Designing a nanobody against a Suillus Kre9/Knh1-like protein

The target is a yeast cell wall synthesis Kre9/Knh1-like N-terminal domain-containing protein from Suillus, possibly a single domain of it: MSIRWLLSLFLLPSFACATIKPVSPGPGDVFRSGSPCLISWETDRSGSAQPWRNATIYLMSGSNLNMSMVMAVVEHLDETNMTSYSWLCPNVTPNADIYFYQFSNNGISTGSTWTSRFTIASYSGNTTLPENSKQPGGAPIPWGVGHLVPPKSTIPSSPIVSPRSRPLPTRPCETLHHHQCMGDASSTDT

The starting nanobody, numbered sequentially rather than by an antibody scheme: EVQLVESGGGLVQPGGSLRLSCAASGGTISSSAMGWFRQAPGKEREFVAAINPFFGYKAYADSVKGRFTISADNSKNTAYLQMNSLKPEDTAVYYCAKLRDDDFDDWGQGTLVTVSS

Backbone model:
């Protein structure tokens, strides 16, 4: 009498996952703040590998060895039938070629993939040089730490009538990076 | 304050393999990136490999890609450099380093690797 079915029930068919291979953006690409920004990739589906059904795309900055999240672009992405995602690029500082996307499956850092660096320009298309032209290991890949820029208030500051009308910060420090919590662009949520 | 101690250096023939270890004390290796550098006689110190503790991102110098593998074991507070297909040009003192404020500021004393027949 064999050791039965008990062990065979743990052989789930979907332990292999396809790897997302980012295609764009990359070096030399420039997108303006507030304009459509296209992210594209390929999926390596050789054999029976399954697509990512719960991917997250993050806008990132920082060095390759100390990455810093700027914001989540999209969560719970099912890439089964898609190879691109379009969103509005946020207002950031500095406007340099320091930004890249990270693709992660199920919120897990293992197996993440990254685009190369690209530029997010100002609303008017202005850019600046990156803070660093070389990675900590010497590779000639630009980097710097980017932040969301708070929206400019269109209401003049009034005498403080109701400071409690300001919503609570909606974004706590993220634990995805060591260098710093997200620079708190949400501090403009007054 | 972190202290880093390298080990596993020695004499090896061309085509051989060595595994270097970098044991940390006074801090955890998982708090920031770990790197390996080397300095051959009469040359400047050069980058070899580094690993990001949160995403497992690994970077290698072009001269060692495909031959060397960096890894870390957080439970042993130790980083490793597996060196395969060693060449005479790999002869150097190998240093472990830890990233602080985007600079490698914490260094070990080094371990000598000699690749010679």
């Amino acid at each position: 009498m064999s050791i039965r079915w008990l062990l065979s029930l743990f052989l789930l068919p979907s332990f292999a996952c396809a790897t997302i291979k980012p295609v764009s953006p990359g070096p030399g690409d420039v997108f303006r703040s507030g304009s459509p920004c296209l992210i594209s990739w390929e999926t390596d589906r050789s054999g029976s590998a399954q697509p990512w059904r719960n991917a997250t795309i993050y806008l990132m900055s920082g060095s390759n060895l100390n990455m810093s999240m700027v914001m989540a672009v999209v969560e719970h992405l099912d890439e089964t039938n898609m190879t691109s995602y379009s969103w509005l690029c946020p207002n950031v500082t500095p406007n340099a070629d320091i930004y890249f996307y990270q693709f992660s499956n199920n919120g897990i850092s293992t197996g993440s993939t990254w685009t190369s660096r690209f530029t997010i320009a100002s609303y008017s298309g202005n850019t600046t040089l990156p803070e660093n032209s070389k990675q900590p290991g010497g590779a000639p890949i630009p980097w710097g730490v980017g932040h969301l820029v708070p929206p400019k208030s269109t209401i003049p500051s009034s005498p403080i009538v109701s400071p409690r009308s300001r919503p609570l910060p909606t974004r706590p420090c993220e634990t995805l990076h060591h260098h710093q919590c997200m620079g708190d662009a949400s501090s403009t949520d007054t | 304050e972190v202290q880093l101690v390298e080990s596993g250096g020695g004499l090896v023939q061309p085509g051989g393999s060595l595994r270097l270890s970098c044991a940390a004390s006074g801090g955890t290796i998982s708090s920031s990136a770990m790197g390996w550098f080397r300095q051959a006689p009469g040359k400047e110190r050069e980058f070899v490999a580094a690993i990001n503790p949160f995403f497992g991102y690994k970077a290698y110098a072009d001269s060692v890609k495909g031959r060397f593998t960096i890894s870390a074991d957080n439970s042993k507070n130790t980083a490793y450099l597996q060196m395969n297909s060693l060449k005479p040009e790999d002869t150097a003192v190998y240093y472990c380093a830890k990233l602080r404020d985007d600079d490698f500021d914490d260094w070990g004393q080094g371990t000598l690797v000699t690749v010679s027949s």

All structures and binding effects described here are computed predictions, not measurements.

1. Problem: What does F55T, in the binder's CDR2, do to the starting design? Solution: Predicted affinity decreases sharply. The F55 ring lies against the target's M67, Q102, S109 and W114, whereas threonine reaches only W114 and the binder shifts. A small, partly polar side chain may be a poor match for this largely greasy patch. The starting design remains the parent.

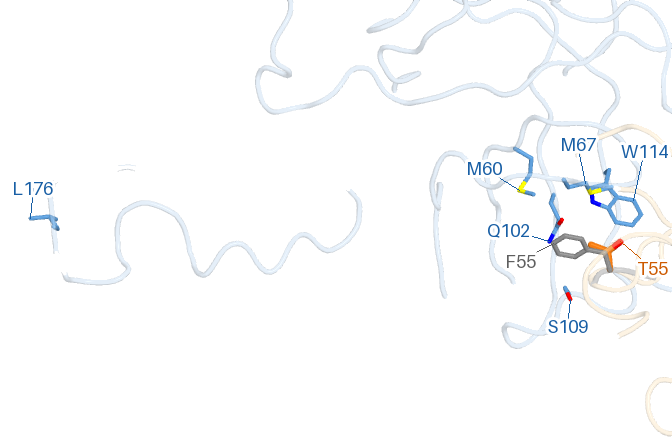
F55T near target M67, Q102, S109 and W114, with the old side chain gray, the new one orange and target residues blue. These views use one predicted model apiece and draw its polar contacts as dashes; the text goes by what most predictions agree on, which may be fewer bonds.

2. Problem: How does the binder fare with P53N and F55S together in CDR2? Solution: It is far less likely to bind, by the model, which finds no reliable placement for it. P53 has no consistent target contact, but proline may brace the loop, while serine removes the ring that meets target M67 and W114. Either mutation could be responsible, and neither is kept.

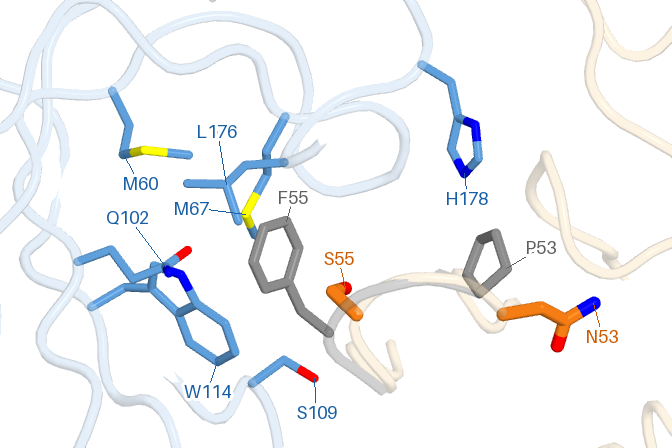
P53N and F55S, laid onto the parent's pose near target M67, Q102, S109 and W114.

3. Problem: What follows from combining Y57G in CDR2 with D102N in CDR3? Solution: The modelled interface deteriorates badly, leaving the binder's position uncertain. In the parent, Y57 hydrogen-bonds to target N64 and also touches L65, M67 and W114, while D102 hydrogen-bonds to target S63 and rests against W143. Glycine removes a whole side chain and asparagine removes a charge, but their effects cannot be separated.

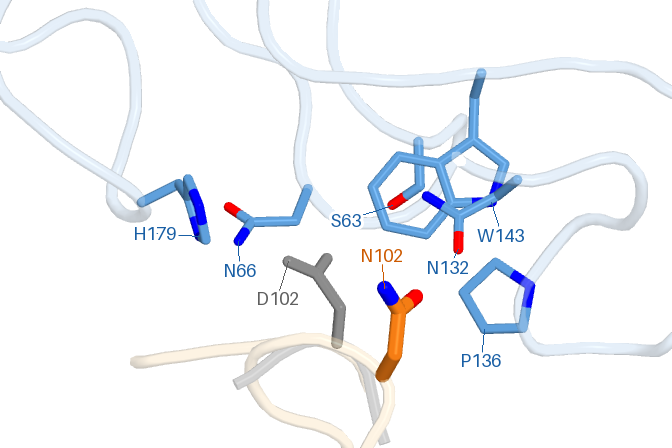
D102N, laid onto the parent's pose near target S63, N66 and W143.

4. Problem: What is the effect of A50M in CDR2? Solution: The variant is expected to be a much weaker binder and has no dependable docking position. The methyl group of A50 already touches target L65, so a long methionine probably crowds the space that this leucine occupies.

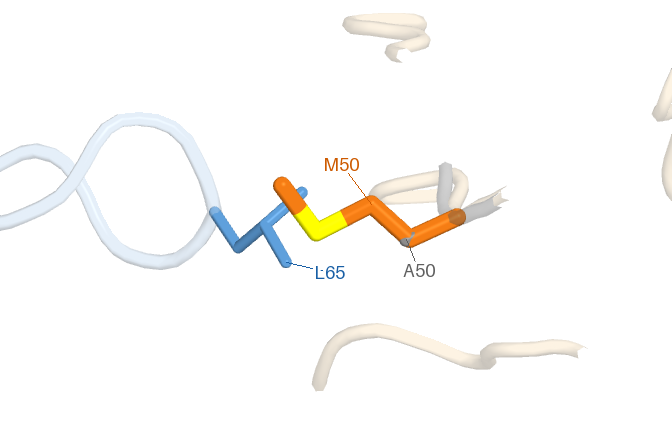
A50M, laid onto the parent's pose beside target L65.

5. Problem: What happens when F55V in CDR2 is paired with L99M in CDR3? Solution: Predicted affinity increases. V55 keeps only target W114 from the phenylalanine's partners, M99 touches target L65 and P136 as leucine did, and binder F104 loses contact with P136. These contacts do not explain the gain, and neither mutation can be credited alone. Both are carried forward in the new parent.

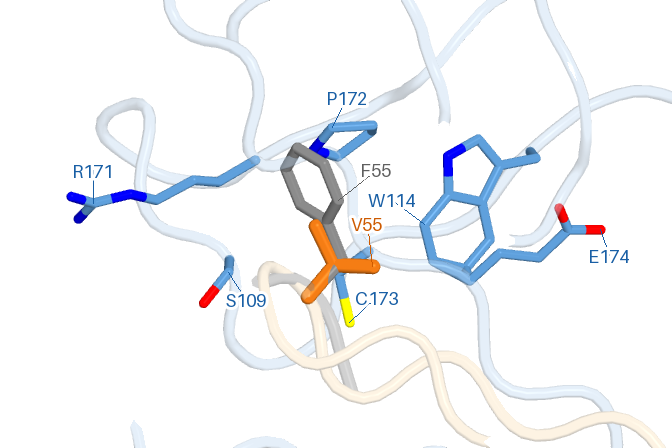
F55V near target S109 and W114, with the old binder laid onto the new pose.

6. Problem: How does V55I in CDR2 compare with this parent? Solution: It is predicted to weaken binding greatly. Isoleucine adds target N64 and M67 to valine's contact with W114, but the binder moves. In CDR3, M99 trades target P136 for N66, and D102 loses target W143. One extra carbon seems to gain local contact at the expense of the fit elsewhere, so V55 stays.

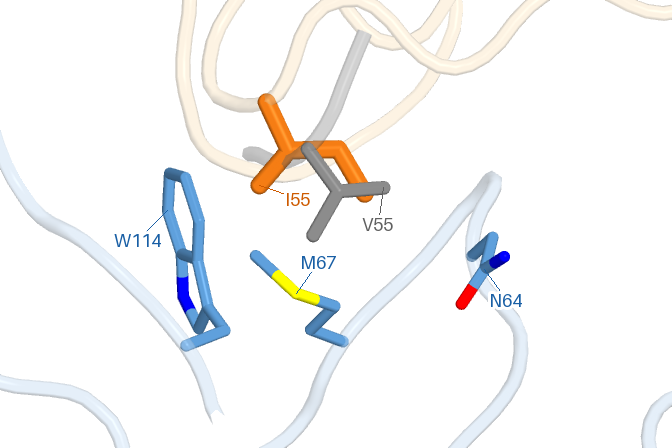
V55I near target N64, M67 and W114, with the old binder laid onto the new pose.

7. Problem: What does N52F in CDR2 do? Solution: The model rates the variant far less likely to bind and cannot settle on a pose. In the parent, N52 touches target L65 and hydrogen-bonds to the backbone of N64 and L65. A phenyl ring cannot form such bonds and is probably too bulky so close to the target's loop.

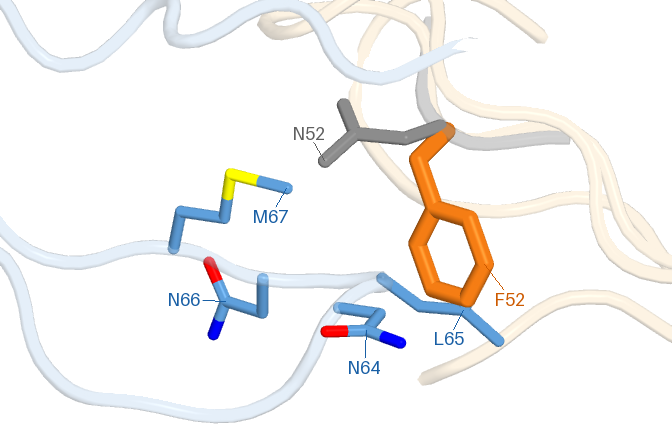
N52F, laid onto the parent's pose near target N64, L65, N66 and M67.

8. Problem: What is the result of F104L in CDR3? Solution: Predicted affinity decreases steeply, and the binder's placement becomes unreliable. F104 lies against target L65 in the parent. Leucine is also hydrophobic, so the loss suggests that the ring's size or flat shape matters, either for enclosing L65 or for supporting CDR3.

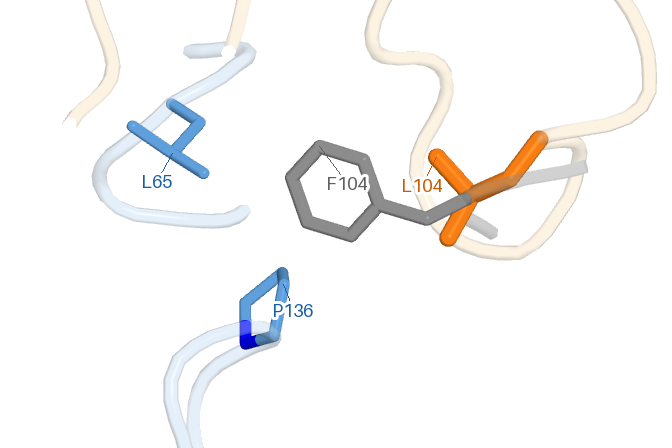
F104L with target L65 and P136.

9. Problem: How does the design respond to F54K in CDR2? Solution: The modelled interface improves. F54 only grazes target S109 in the parent; with lysine, the binder shifts and a backbone hydrogen bond to S109 forms. The starting design had such a bond with phenylalanine, so the gain may reflect how the loop sits more than any interaction specific to lysine. K54 joins V55 and M99 in the new parent.

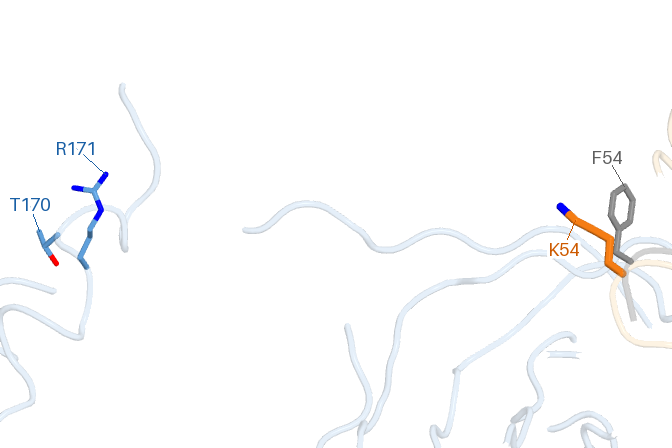
F54K with target T170 and R171.

10. Problem: What comes of Y57F in CDR2 together with D102P in CDR3? Solution: The pair is predicted to weaken binding severely, and the pose changes. F57 still touches target N64, M67 and W114, but loses L65 and, lacking a hydroxyl, the hydrogen bond to N64. In this parent D102 hydrogen-bonds to target N66 and touches W143, whereas proline makes no lasting contact. Either loss could account for the result.

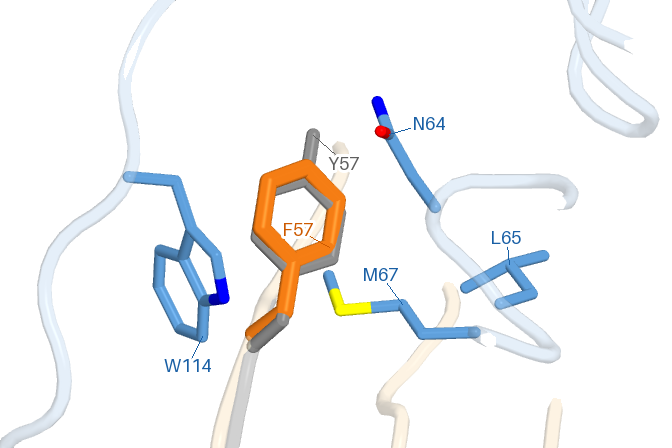
Y57F with target N64, L65, M67 and W114.

11. Problem: What does A50I in CDR2 do to the parent? Solution: Binding becomes much less likely, by the model, and no trustworthy pose emerges. Branched isoleucine fares as poorly as flexible methionine did in place of this alanine. Together they suggest that there is little spare room between binder position 50 and target L65.

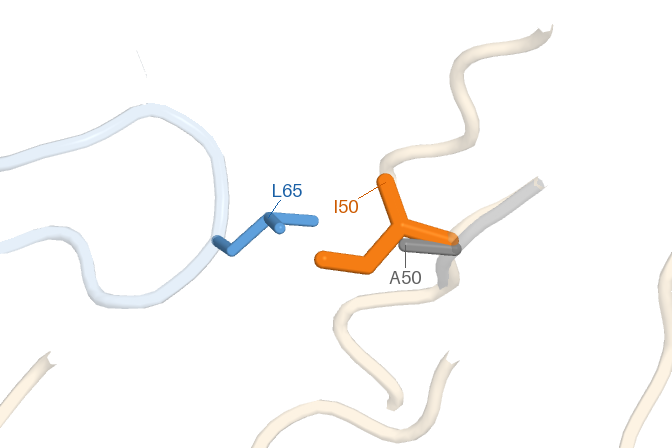
A50I, laid onto the parent's pose beside target L65.

12. Problem: How do A33M in CDR1 and Y57R in CDR2 perform together? Solution: A far weaker binder is expected, with no well-defined position on the target. A33 also touches target L65, which methionine might crowd. Arginine meanwhile puts a flexible, charged chain where tyrosine meets target N64, L65, M67 and W114. This variant cannot show how much each mutation contributes.

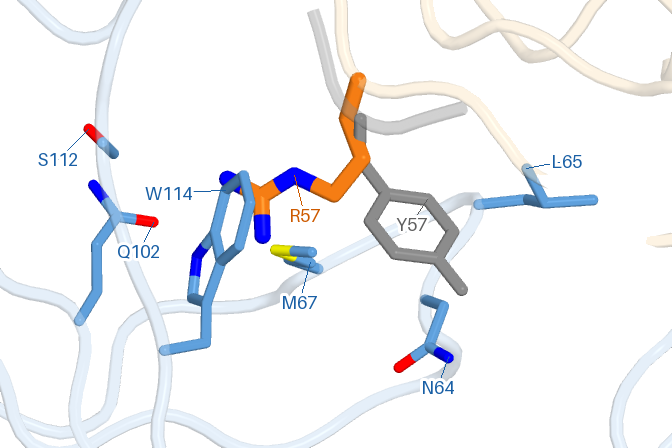
Y57R, laid onto the parent's pose near target N64, L65, M67 and W114.

13. Problem: What is the effect of Y57H in CDR2? Solution: Predicted affinity decreases greatly, and the model cannot place the binder with confidence. Histidine is aromatic and can form hydrogen bonds, but it is shorter and more polar than tyrosine. It probably cannot bond to target N64 while also covering L65, M67 and W114.

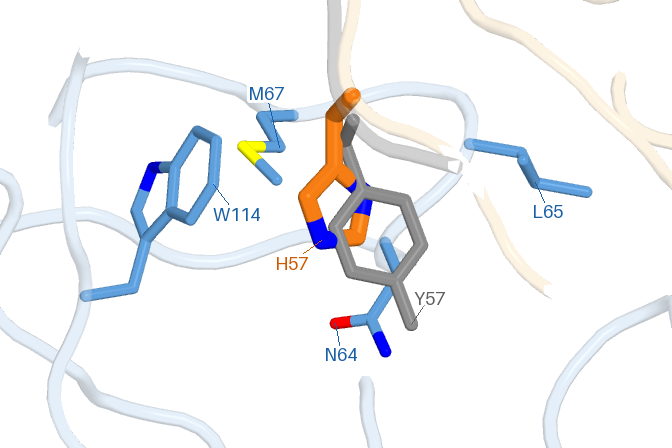
Y57H, laid onto the parent's pose near target N64, L65, M67 and W114.

14. Problem: How does A33S in CDR1 affect the design? Solution: Predicted affinity is essentially unchanged. Serine keeps alanine's contact with target L65 and adds a hydrogen bond to its backbone as the pose shifts. The small side chain appears to fit, but the new bond may only repay the cost of taking a hydroxyl out of water. The parent keeps A33.

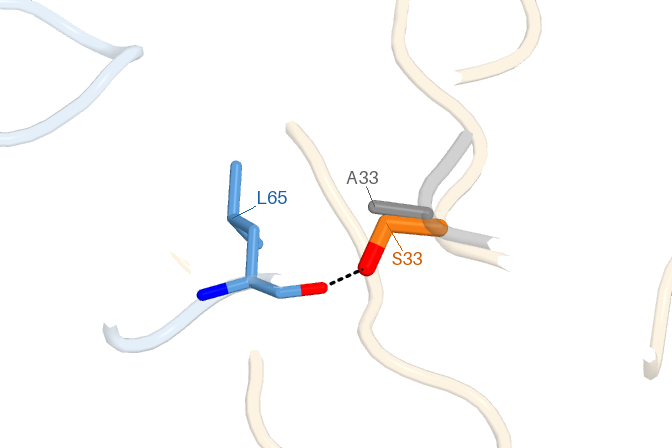
A33S beside target L65.

15. Problem: What does Y57R in CDR2 do on its own? Solution: The modelled interface deteriorates sharply. Arginine retains the hydrogen bond to target N64 and touches M67 and W114, but it loses L65 and brings positive charge close to target R117. The binder shifts, so V55 gains target S109 while N52 loses its bond to the backbone of target N64. Repulsion and poorer cover of L65 are plausible causes, and Y57 stays.

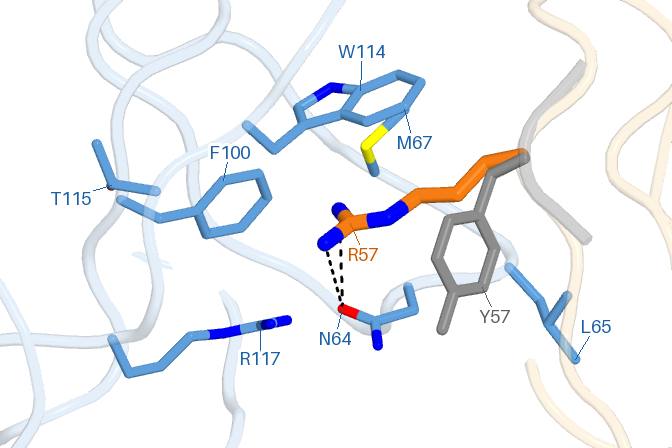
Y57R with target N64, L65, M67, W114 and R117.

16. Problem: What happens with K54Q in CDR2? Solution: The variant is expected to bind about as well as the parent. Glutamine preserves the backbone hydrogen bond to target S109, which suggests that lysine's charge is not essential. K54 is retained.

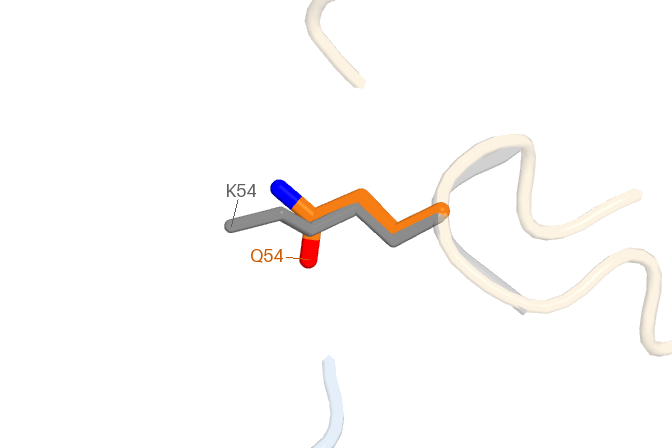
K54Q, with no target residue close enough to be drawn.

The best design overall comes from variant 9 and carries F54K, F55V and L99M. It is predicted to bind more strongly than the starting design, with moderate confidence in its modelled interface.

Its sequence: EVQLVESGGGLVQPGGSLRLSCAASGGTISSSAMGWFRQAPGKEREFVAAINPKVGYKAYADSVKGRFTISADNSKNTAYLQMNSLKPEDTAVYYCAKMRDDDFDDWGQGTLVTVSS

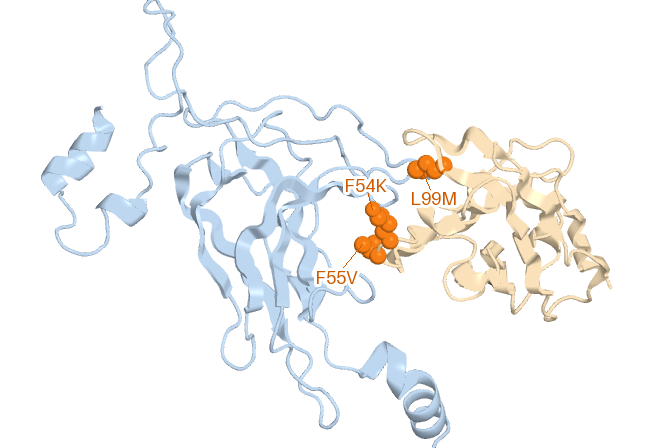
The whole final complex, with the target pale blue, the binder pale orange and the side chains that differ from the start as orange spheres.

The predictions favor a binder that closely surrounds target L65, using A33, A50, N52, Y57, M99 and F104. They favor small side chains at binder positions 33 (alanine or serine) and 50 (alanine), and phenylalanine over leucine at 104. N52 supplies hydrogen bonds to the target's backbone at N64 and L65. Tyrosine is preferred at 57, where it bonds to target N64 and spans L65, M67 and W114.

Around this core, the model favors lysine or glutamine at binder position 54, with a backbone bond to target S109. It also favors V55, against target M67 and W114, paired with M99, against target L65 and P136. Binder D102 meets target N66 and W143, and framework F47 touches target G137, though neither is tested alone. The predictions argue against bulk at binder positions 50 and 52, threonine or isoleucine at 55, and histidine or arginine at 57. An added contact is not enough to improve predicted binding if the rest of the interface is disturbed.